Mutating a nanobody against an L7ae-like protein

An aspartate on a target helix stands out at this site, where the nanobody's CDR3 meets it with a salt bridge, a backbone hydrogen bond and side-chain packing. The target is the 50S ribosomal protein L7ae-like protein from Clostridia. All structures and binding outcomes here are computed predictions, with no measurements behind them.

Target sequence: MLFYNSLQRRVLMKLEELAKVQITVGTKSLMRRLNADEVQEVFLADDADLYLKQKVTTLCDERNVPVNKVRSMQELGQACGVKVDTAAVGVLK

Starting nanobody: QVQLQESGGGLVAAGGSLRLSCAASGNSIDDYILGWYRQAPGKERELVASINIFGVTNYADSVKGRFTISRDNAKNTVYLAMASLKPEDTAVYYCAARLVRYRKLFLKGVEDADYWGQGTQVTVSS

Here is the predicted structure of the unmutated complex.
Amino acid sequence: MLFYNSLQRRVLMKLEELAKVQITVGTKSLMRRLNADEVQEVFLADDADLYLKQKVTTLCDERNVPVNKVRSMQELGQACGVKVDTAAVGVLK
Amino acid sequence: QVQLQESGGGLVAAGGSLRLSCAASGNSIDDYILGWYRQAPGKERELVASINIFGVTNYADSVKGRFTISRDNAKNTVYLAMASLKPEDTAVYYCAARLVRYRKLFLKGVEDADYWGQGTQVTVSS
């Protein structure tokens, strides 16, 4: 754990920090904002649909935007303060 | 921190199939981007296929539709299923890994890989 974190050089936000920043929730708005260069970091749920994960990770790679993996849509939704499962969240610049 | 060991290479007739395996040890592959590269004699090592931590794949144009990369995180193993093999596919095949960094989501070039296997020879006869 410590050795892994040291080698990776932490650059990703922690999930709990989402409550303190401006975000966009949902895939459609995220993709629009990514194309507009308005997104600083993406949180993406691992249990989201594969096609959605493909679209998000491909665009983030093209735009050089980091992606933080979250284990589930339920966990991501709770971190955003919404009562529904959430596949993707963008942290706005 | 991760050690990679390829297997499954060999001699195969043109049109044939092979399945390469890459067993990882020392660490879980869950947070690694994984891929297969190949190097033919006298040529530079090139990416064949990659698979990211979400299971999303990318392929070199020369192998699209013929090769399939997959990962089985429970078995700590990555695979390359090769079909419709051509003599041009003859090369040493290398399993490669990169610990996810926040901005890099796919392996694309040799410089993107942090860890390498020893390689396994695939020879496709005419």

Numbering runs sequentially along each chain, without an antibody scheme. At the start, binder L105, F106 and K108 gather around that aspartate, target D61. In CDR2, binder F54 lies between the target's helix and strands, and in CDR1, binder D30 and D31 reach target K69.

Step 1 is L99V/K104T, and its predicted effect is strongly unfavorable for binding. Neither residue at binder position 99 has a steady target contact, and K104 only grazes target D61. Elsewhere, binder N52 loses its hydrogen bond to target T57, and F54 and L105 lose some packing, although Y102 gains target R10. The harm may be indirect, through the shape of CDR3.

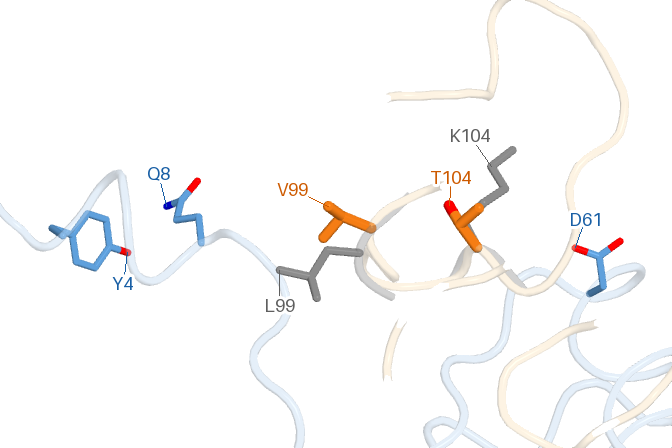
L99V/K104T near target Y4, Q8 and D61, with old side chains gray, new ones orange and target residues blue. Throughout, dashed lines are the polar contacts of just the one model drawn; the description keeps to bonds found in a majority of the models.

In step 2, the D31I/F106L variant's engagement with the target likely fades. Isoleucine cannot keep the salt bridge from binder D31 to target K69. Leucine at 106 still rests against target D61, but neighboring L105 loses its packing on target C60 and D61. Either mutation could be responsible.

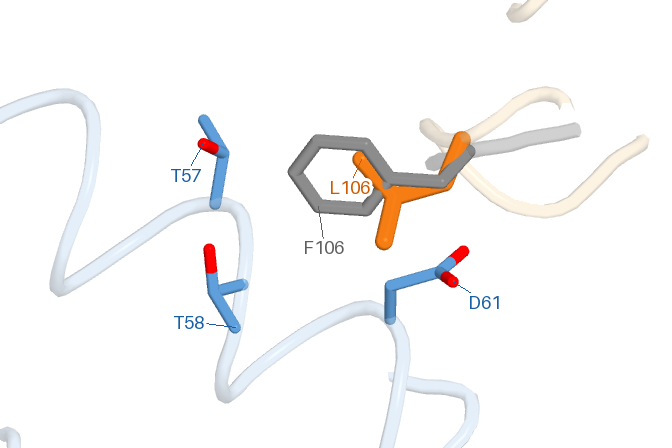
F106L beside target T57, T58 and D61.

After F54P/V56G in step 3, predicted affinity is far lower. Binder F54 normally touches target L44, D46, K53, T57, V67 and K69, with a backbone hydrogen bond to K53, while V56 covers target K53 and Q54. The variant cannot be placed reliably, plausibly because proline and glycine strip away much of CDR2's nonpolar surface and alter its backbone.

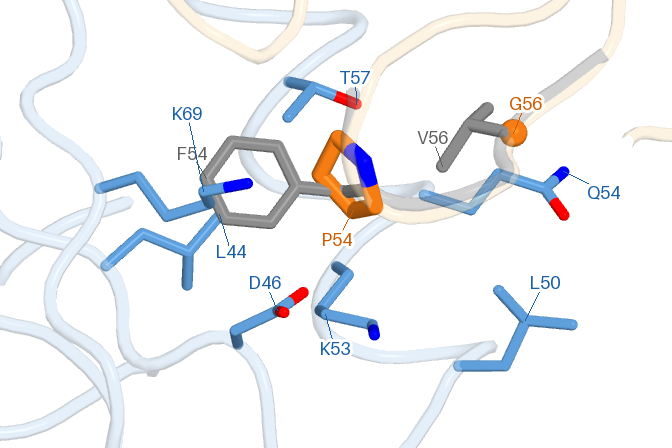
F54P/V56G laid onto the earlier pose, among target L44, K53, Q54, T57 and K69.

Should the binder carry G55D/K104G, as in step 4, its affinity is expected to rise. Before and after, binder position 55 only brushes target L50 and position 104 only brushes target D61, so the contacts do not explain the gain. Glycine may let CDR3 settle more comfortably, but its effect is not isolated. Both mutations carry forward in the best design so far.

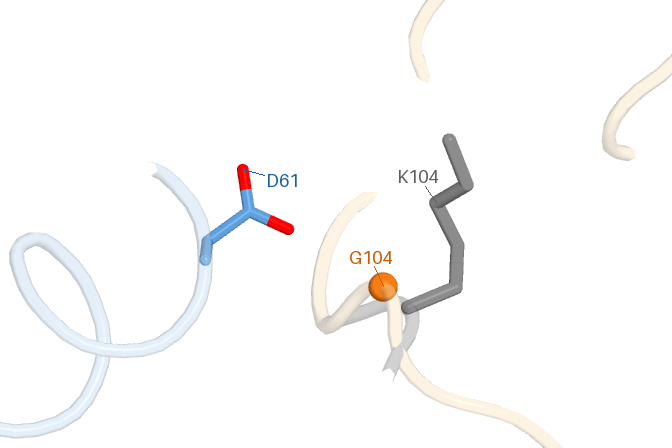
K104G next to target D61.

Step 5 is G104E/L105N, with a strongly unfavorable predicted effect. Binder L105 lies against target T57, C60, D61 and V67 and makes a backbone hydrogen bond to D61, whereas the variant has no dependable binding mode. Asparagine is probably too polar for that patch, and glutamate may also be repelled by target D61.

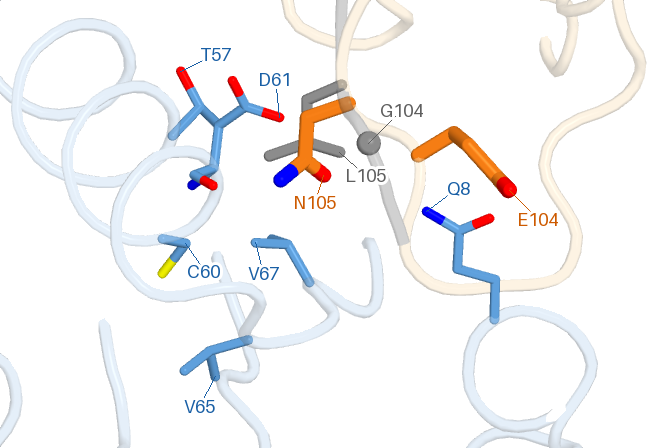
G104E/L105N with target T57, C60, D61 and V67.

In step 6, the N52K/F106S variant's modelled engagement fades sharply. Lysine trades binder N52's hydrogen bond to target T57 for a salt bridge to target D61, while serine gives up most of F106's contact with that aspartate. The binder shifts, and F54 leaves target T57 and V67. Even with another new salt bridge, from binder D30 to target K69, charge pairing apparently cannot repay the loss.

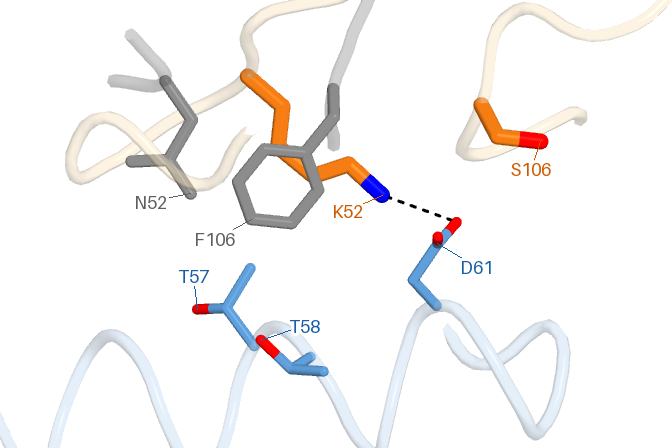
N52K/F106S near target T57, T58 and D61.

After F54Q in step 7, computed affinity is far lower, and no trustworthy pose emerges. This single mutation shows how much binder F54 matters by itself. Its ring can cover target L44 and V67 and the hydrocarbon stems of target K53 and K69, a job that a flexible, polar glutamine presumably cannot do.

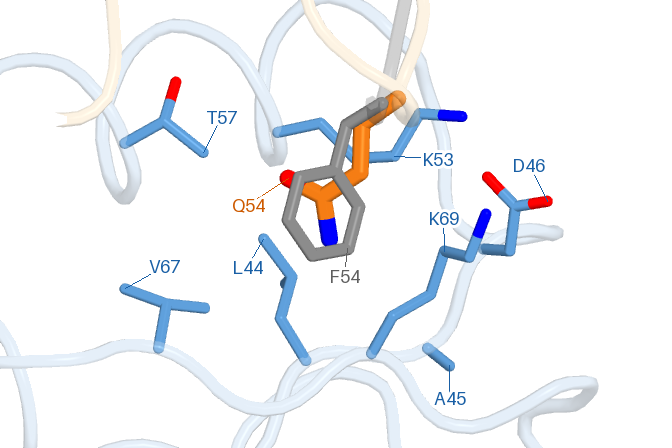
F54Q laid onto the earlier pose, among target L44, K53, T57, V67 and K69.

With R98Q/G104T in step 8, affinity is expected to fall. Binder position 98 has no lasting target contact either way, and threonine loses only G104's glancing touch on target D61. The contacts say little here, though a beta-branched residue could restrict the loop.

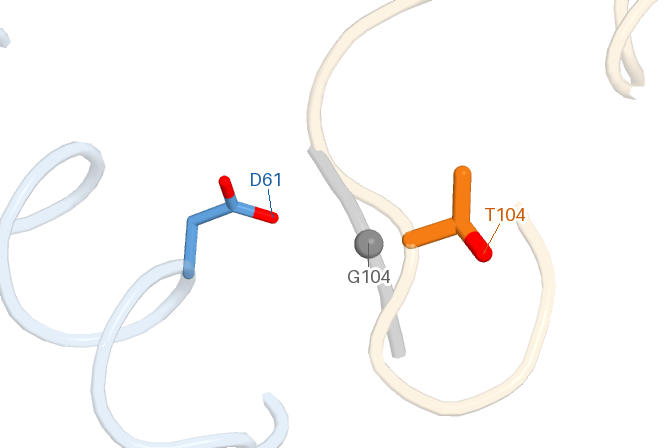
G104T beside target D61.

Step 9, N52L/F106I, is predicted to be strongly unfavorable for binding. Leucine packs against target T57 and D61 but cannot make asparagine's hydrogen bond, and binder residue 106 moves from target D61 to N64. The pose shifts, costing F54 its packing on target T57 and moving its backbone hydrogen bond from target K53 to Q54. As in step 6, the original pair seems to hold the binder in register.

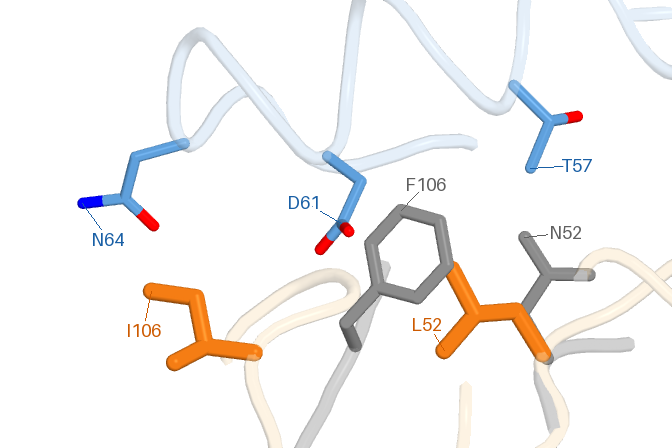
N52L/F106I with target T57, D61 and N64, the old binder laid onto the new pose.

In step 10, the L105M variant's engagement with the target likely intensifies. Methionine keeps the packing on target T57, D61 and V67 and the backbone hydrogen bond, while dropping target C60. Binder Y102 now reaches target V11 and L12, though R103 comes near the like charge of target R10. An unbranched, flexible hydrophobic chain may let CDR3 seat better. L105M joins the best design so far.

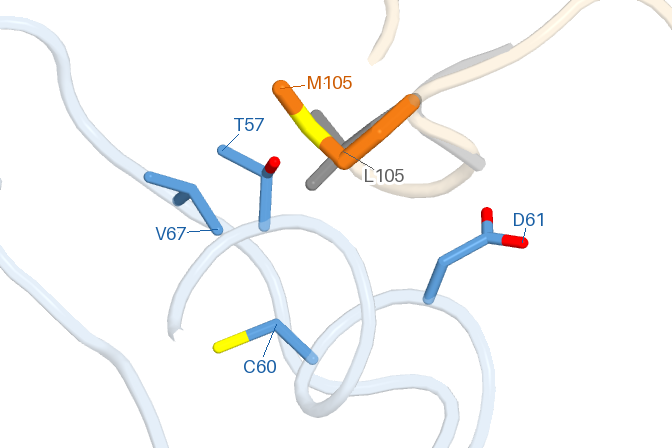
L105M among target T57, C60, D61 and V67.

After R103N/G104R in step 11, predicted affinity is lower. Asparagine removes the positive charge near target R10, but it also loses binder R103's hydrogen bond to the backbone of target N64 and its packing on target P66. The new R104 hardly reaches the target, and Y102 loses target V11. R103's contacts may be worth more than its repulsion costs, or losing glycine may be the problem.

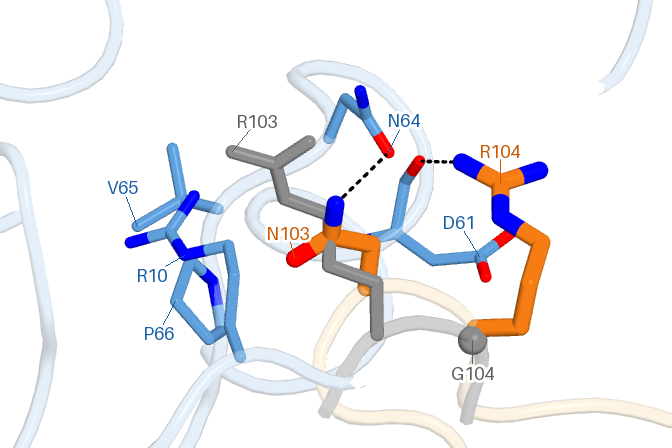
R103N/G104R near target R10, D61, N64 and P66.

Should the binder carry N52T/V56L, as in step 12, its affinity is expected to fall steeply. Binder N52 hydrogen-bonds to target T57 and V56 sits against target K53 and Q54, but the variant finds no convincing placement. Both swaps look conservative, yet threonine may be too short for the bond and leucine too bulky against the helix.

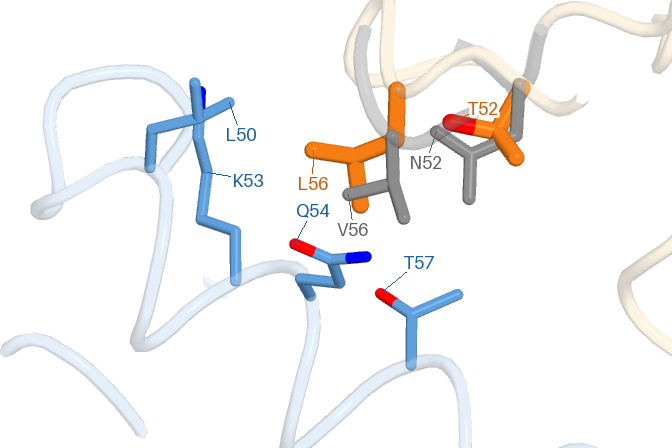
N52T/V56L with target L50, K53, Q54 and T57.

Step 13 is D30G/V56I, and the computed effect is strongly unfavorable. Glycine loses only binder D30's marginal contact with target K69. Isoleucine keeps target Q54 but exchanges K53 for L50. The binder moves, F54 loses its backbone hydrogen bond, and Y102 leaves target V11 and L12. One extra carbon at 56 may be enough to disturb the fit, although D30G could contribute.

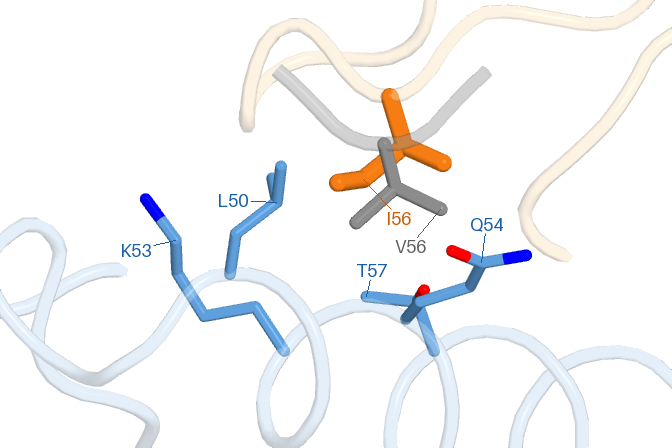
V56I beside target L50, K53, Q54 and T57.

In step 14, the F54L variant's predicted engagement fades sharply. Leucine retains target L44, D46, K53 and K69 but misses T57 and V67, and over in CDR3, Y102 loses target V11 and L12. Being hydrophobic appears insufficient here, as the pocket seems to need the ring's full span.

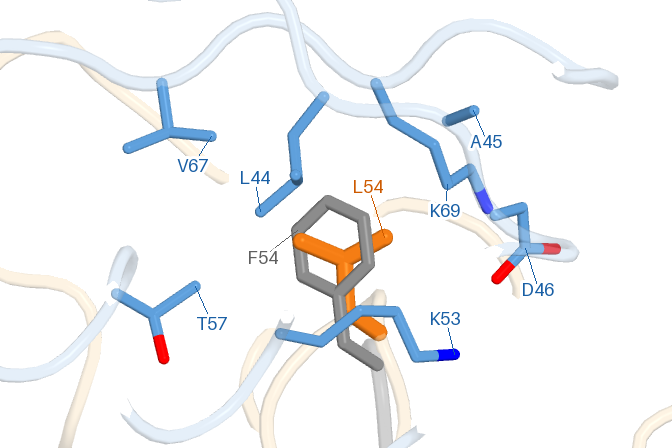
F54L among target L44, D46, K53, T57, V67 and K69.

After D30S/I33L in step 15, modelled affinity is higher. Serine skims target K69 just as aspartate does by this stage, and binder position 33 has no steady target contact with either side chain. The contacts offer no explanation, though CDR1 may be adjusting internally. Both mutations enter the best design so far.

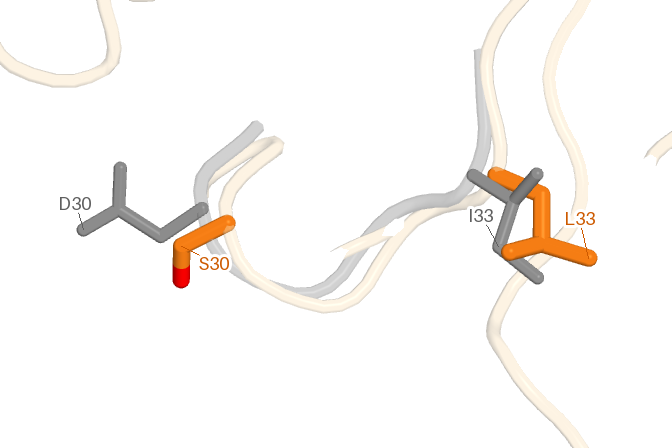
D30S/I33L in the binder, with no target residue close enough to draw.

With Y102L/K108R in step 16, affinity is expected to fall. Arginine preserves the salt bridge to target D61, and leucine still touches target R10, V11 and L12, but the contact with target P66 disappears. Aromatic rings pack well on proline, so that loss is a reasonable suspect, although neither mutation is tested alone.

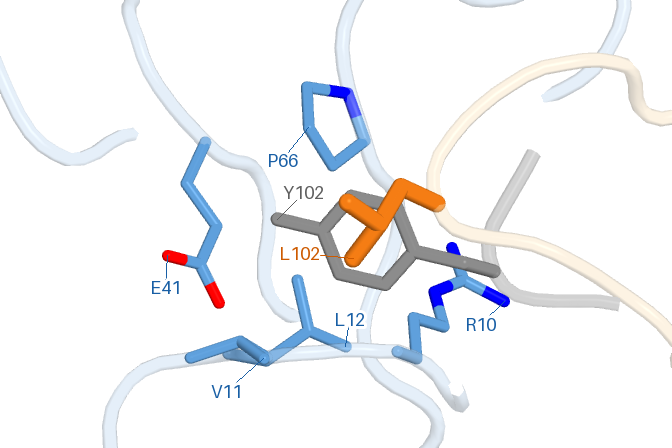
Y102L near target R10, V11, L12 and P66.

Step 17, F54Y/Y102R, has a strongly unfavorable predicted effect, leaving the binding mode uncertain. Tyrosine adds a hydroxyl that may not fit where binder F54 meets target L44 and V67. Arginine replaces the ring lying on target R10, V11, L12 and P66 with a charge that R10 could repel. Either might account for the drop.

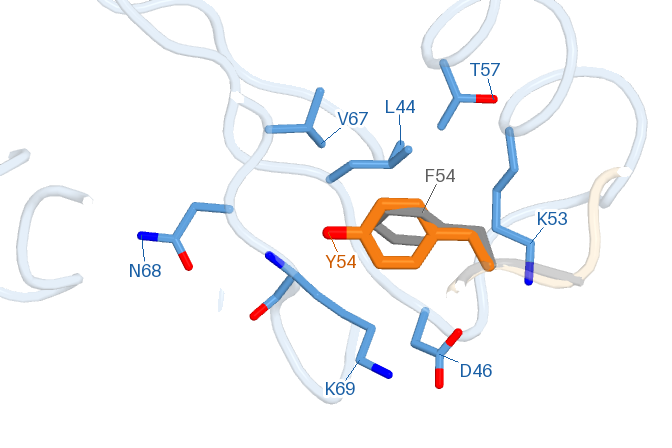
F54Y laid onto the earlier pose, among target L44, D46, K53, T57, V67 and K69.

In step 18, the L99G variant's engagement likely remains steady. Neither residue holds a target contact, so the leucine side chain seems dispensable. With no gain, the mutation is not carried forward.

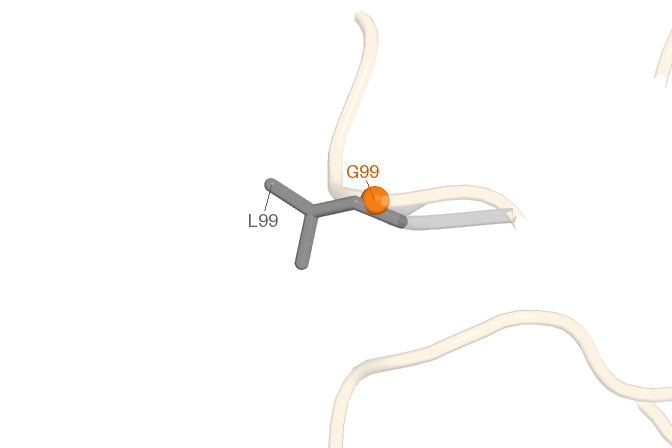
L99G in the binder, with no target residue close enough to draw.

The best design overall carries D30S/I33L/G55D/K104G/L105M. It is predicted to bind far better than the start, and its interface is modelled with confidence.

Final sequence: QVQLQESGGGLVAAGGSLRLSCAASGNSISDYLLGWYRQAPGKERELVASINIFDVTNYADSVKGRFTISRDNAKNTVYLAMASLKPEDTAVYYCAARLVRYRGMFLKGVEDADYWGQGTQVTVSS

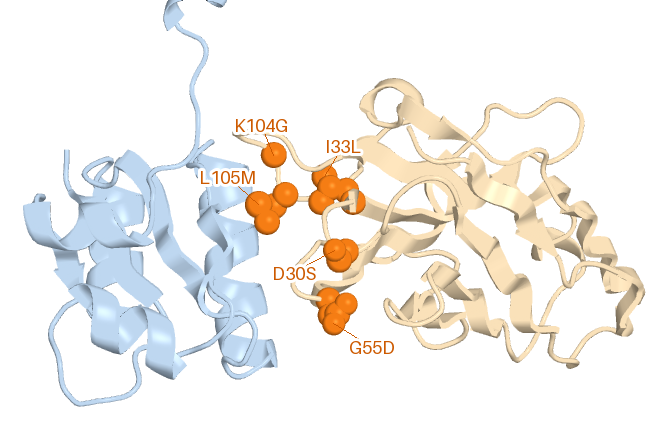
The whole final complex, with the target pale blue, the binder pale orange and side chains that differ from the start as orange spheres.

For this target, the predictions favor two hydrophobic anchors on the binder. Position 54 wants phenylalanine, spanning from target K53 and T57 on the helix to L44, V67 and K69 on the strands. Position 105 prefers methionine over leucine against target T57, D61 and V67. Single mutations support both choices.

The other preferences come from paired mutations and are less certain. The predictions favor binder N52 for its hydrogen bond to target T57, a compact V56 against the helix, aromatic Y102 across target R10 to L12 and P66, and R103 reaching target N64. Around target D61, they favor packing from F106, a positive charge from K108 and a flexible glycine at 104. They argue against shrinking the ring at 54, making either anchor polar, enlarging 56, or adding salt bridges at the cost of the existing packing.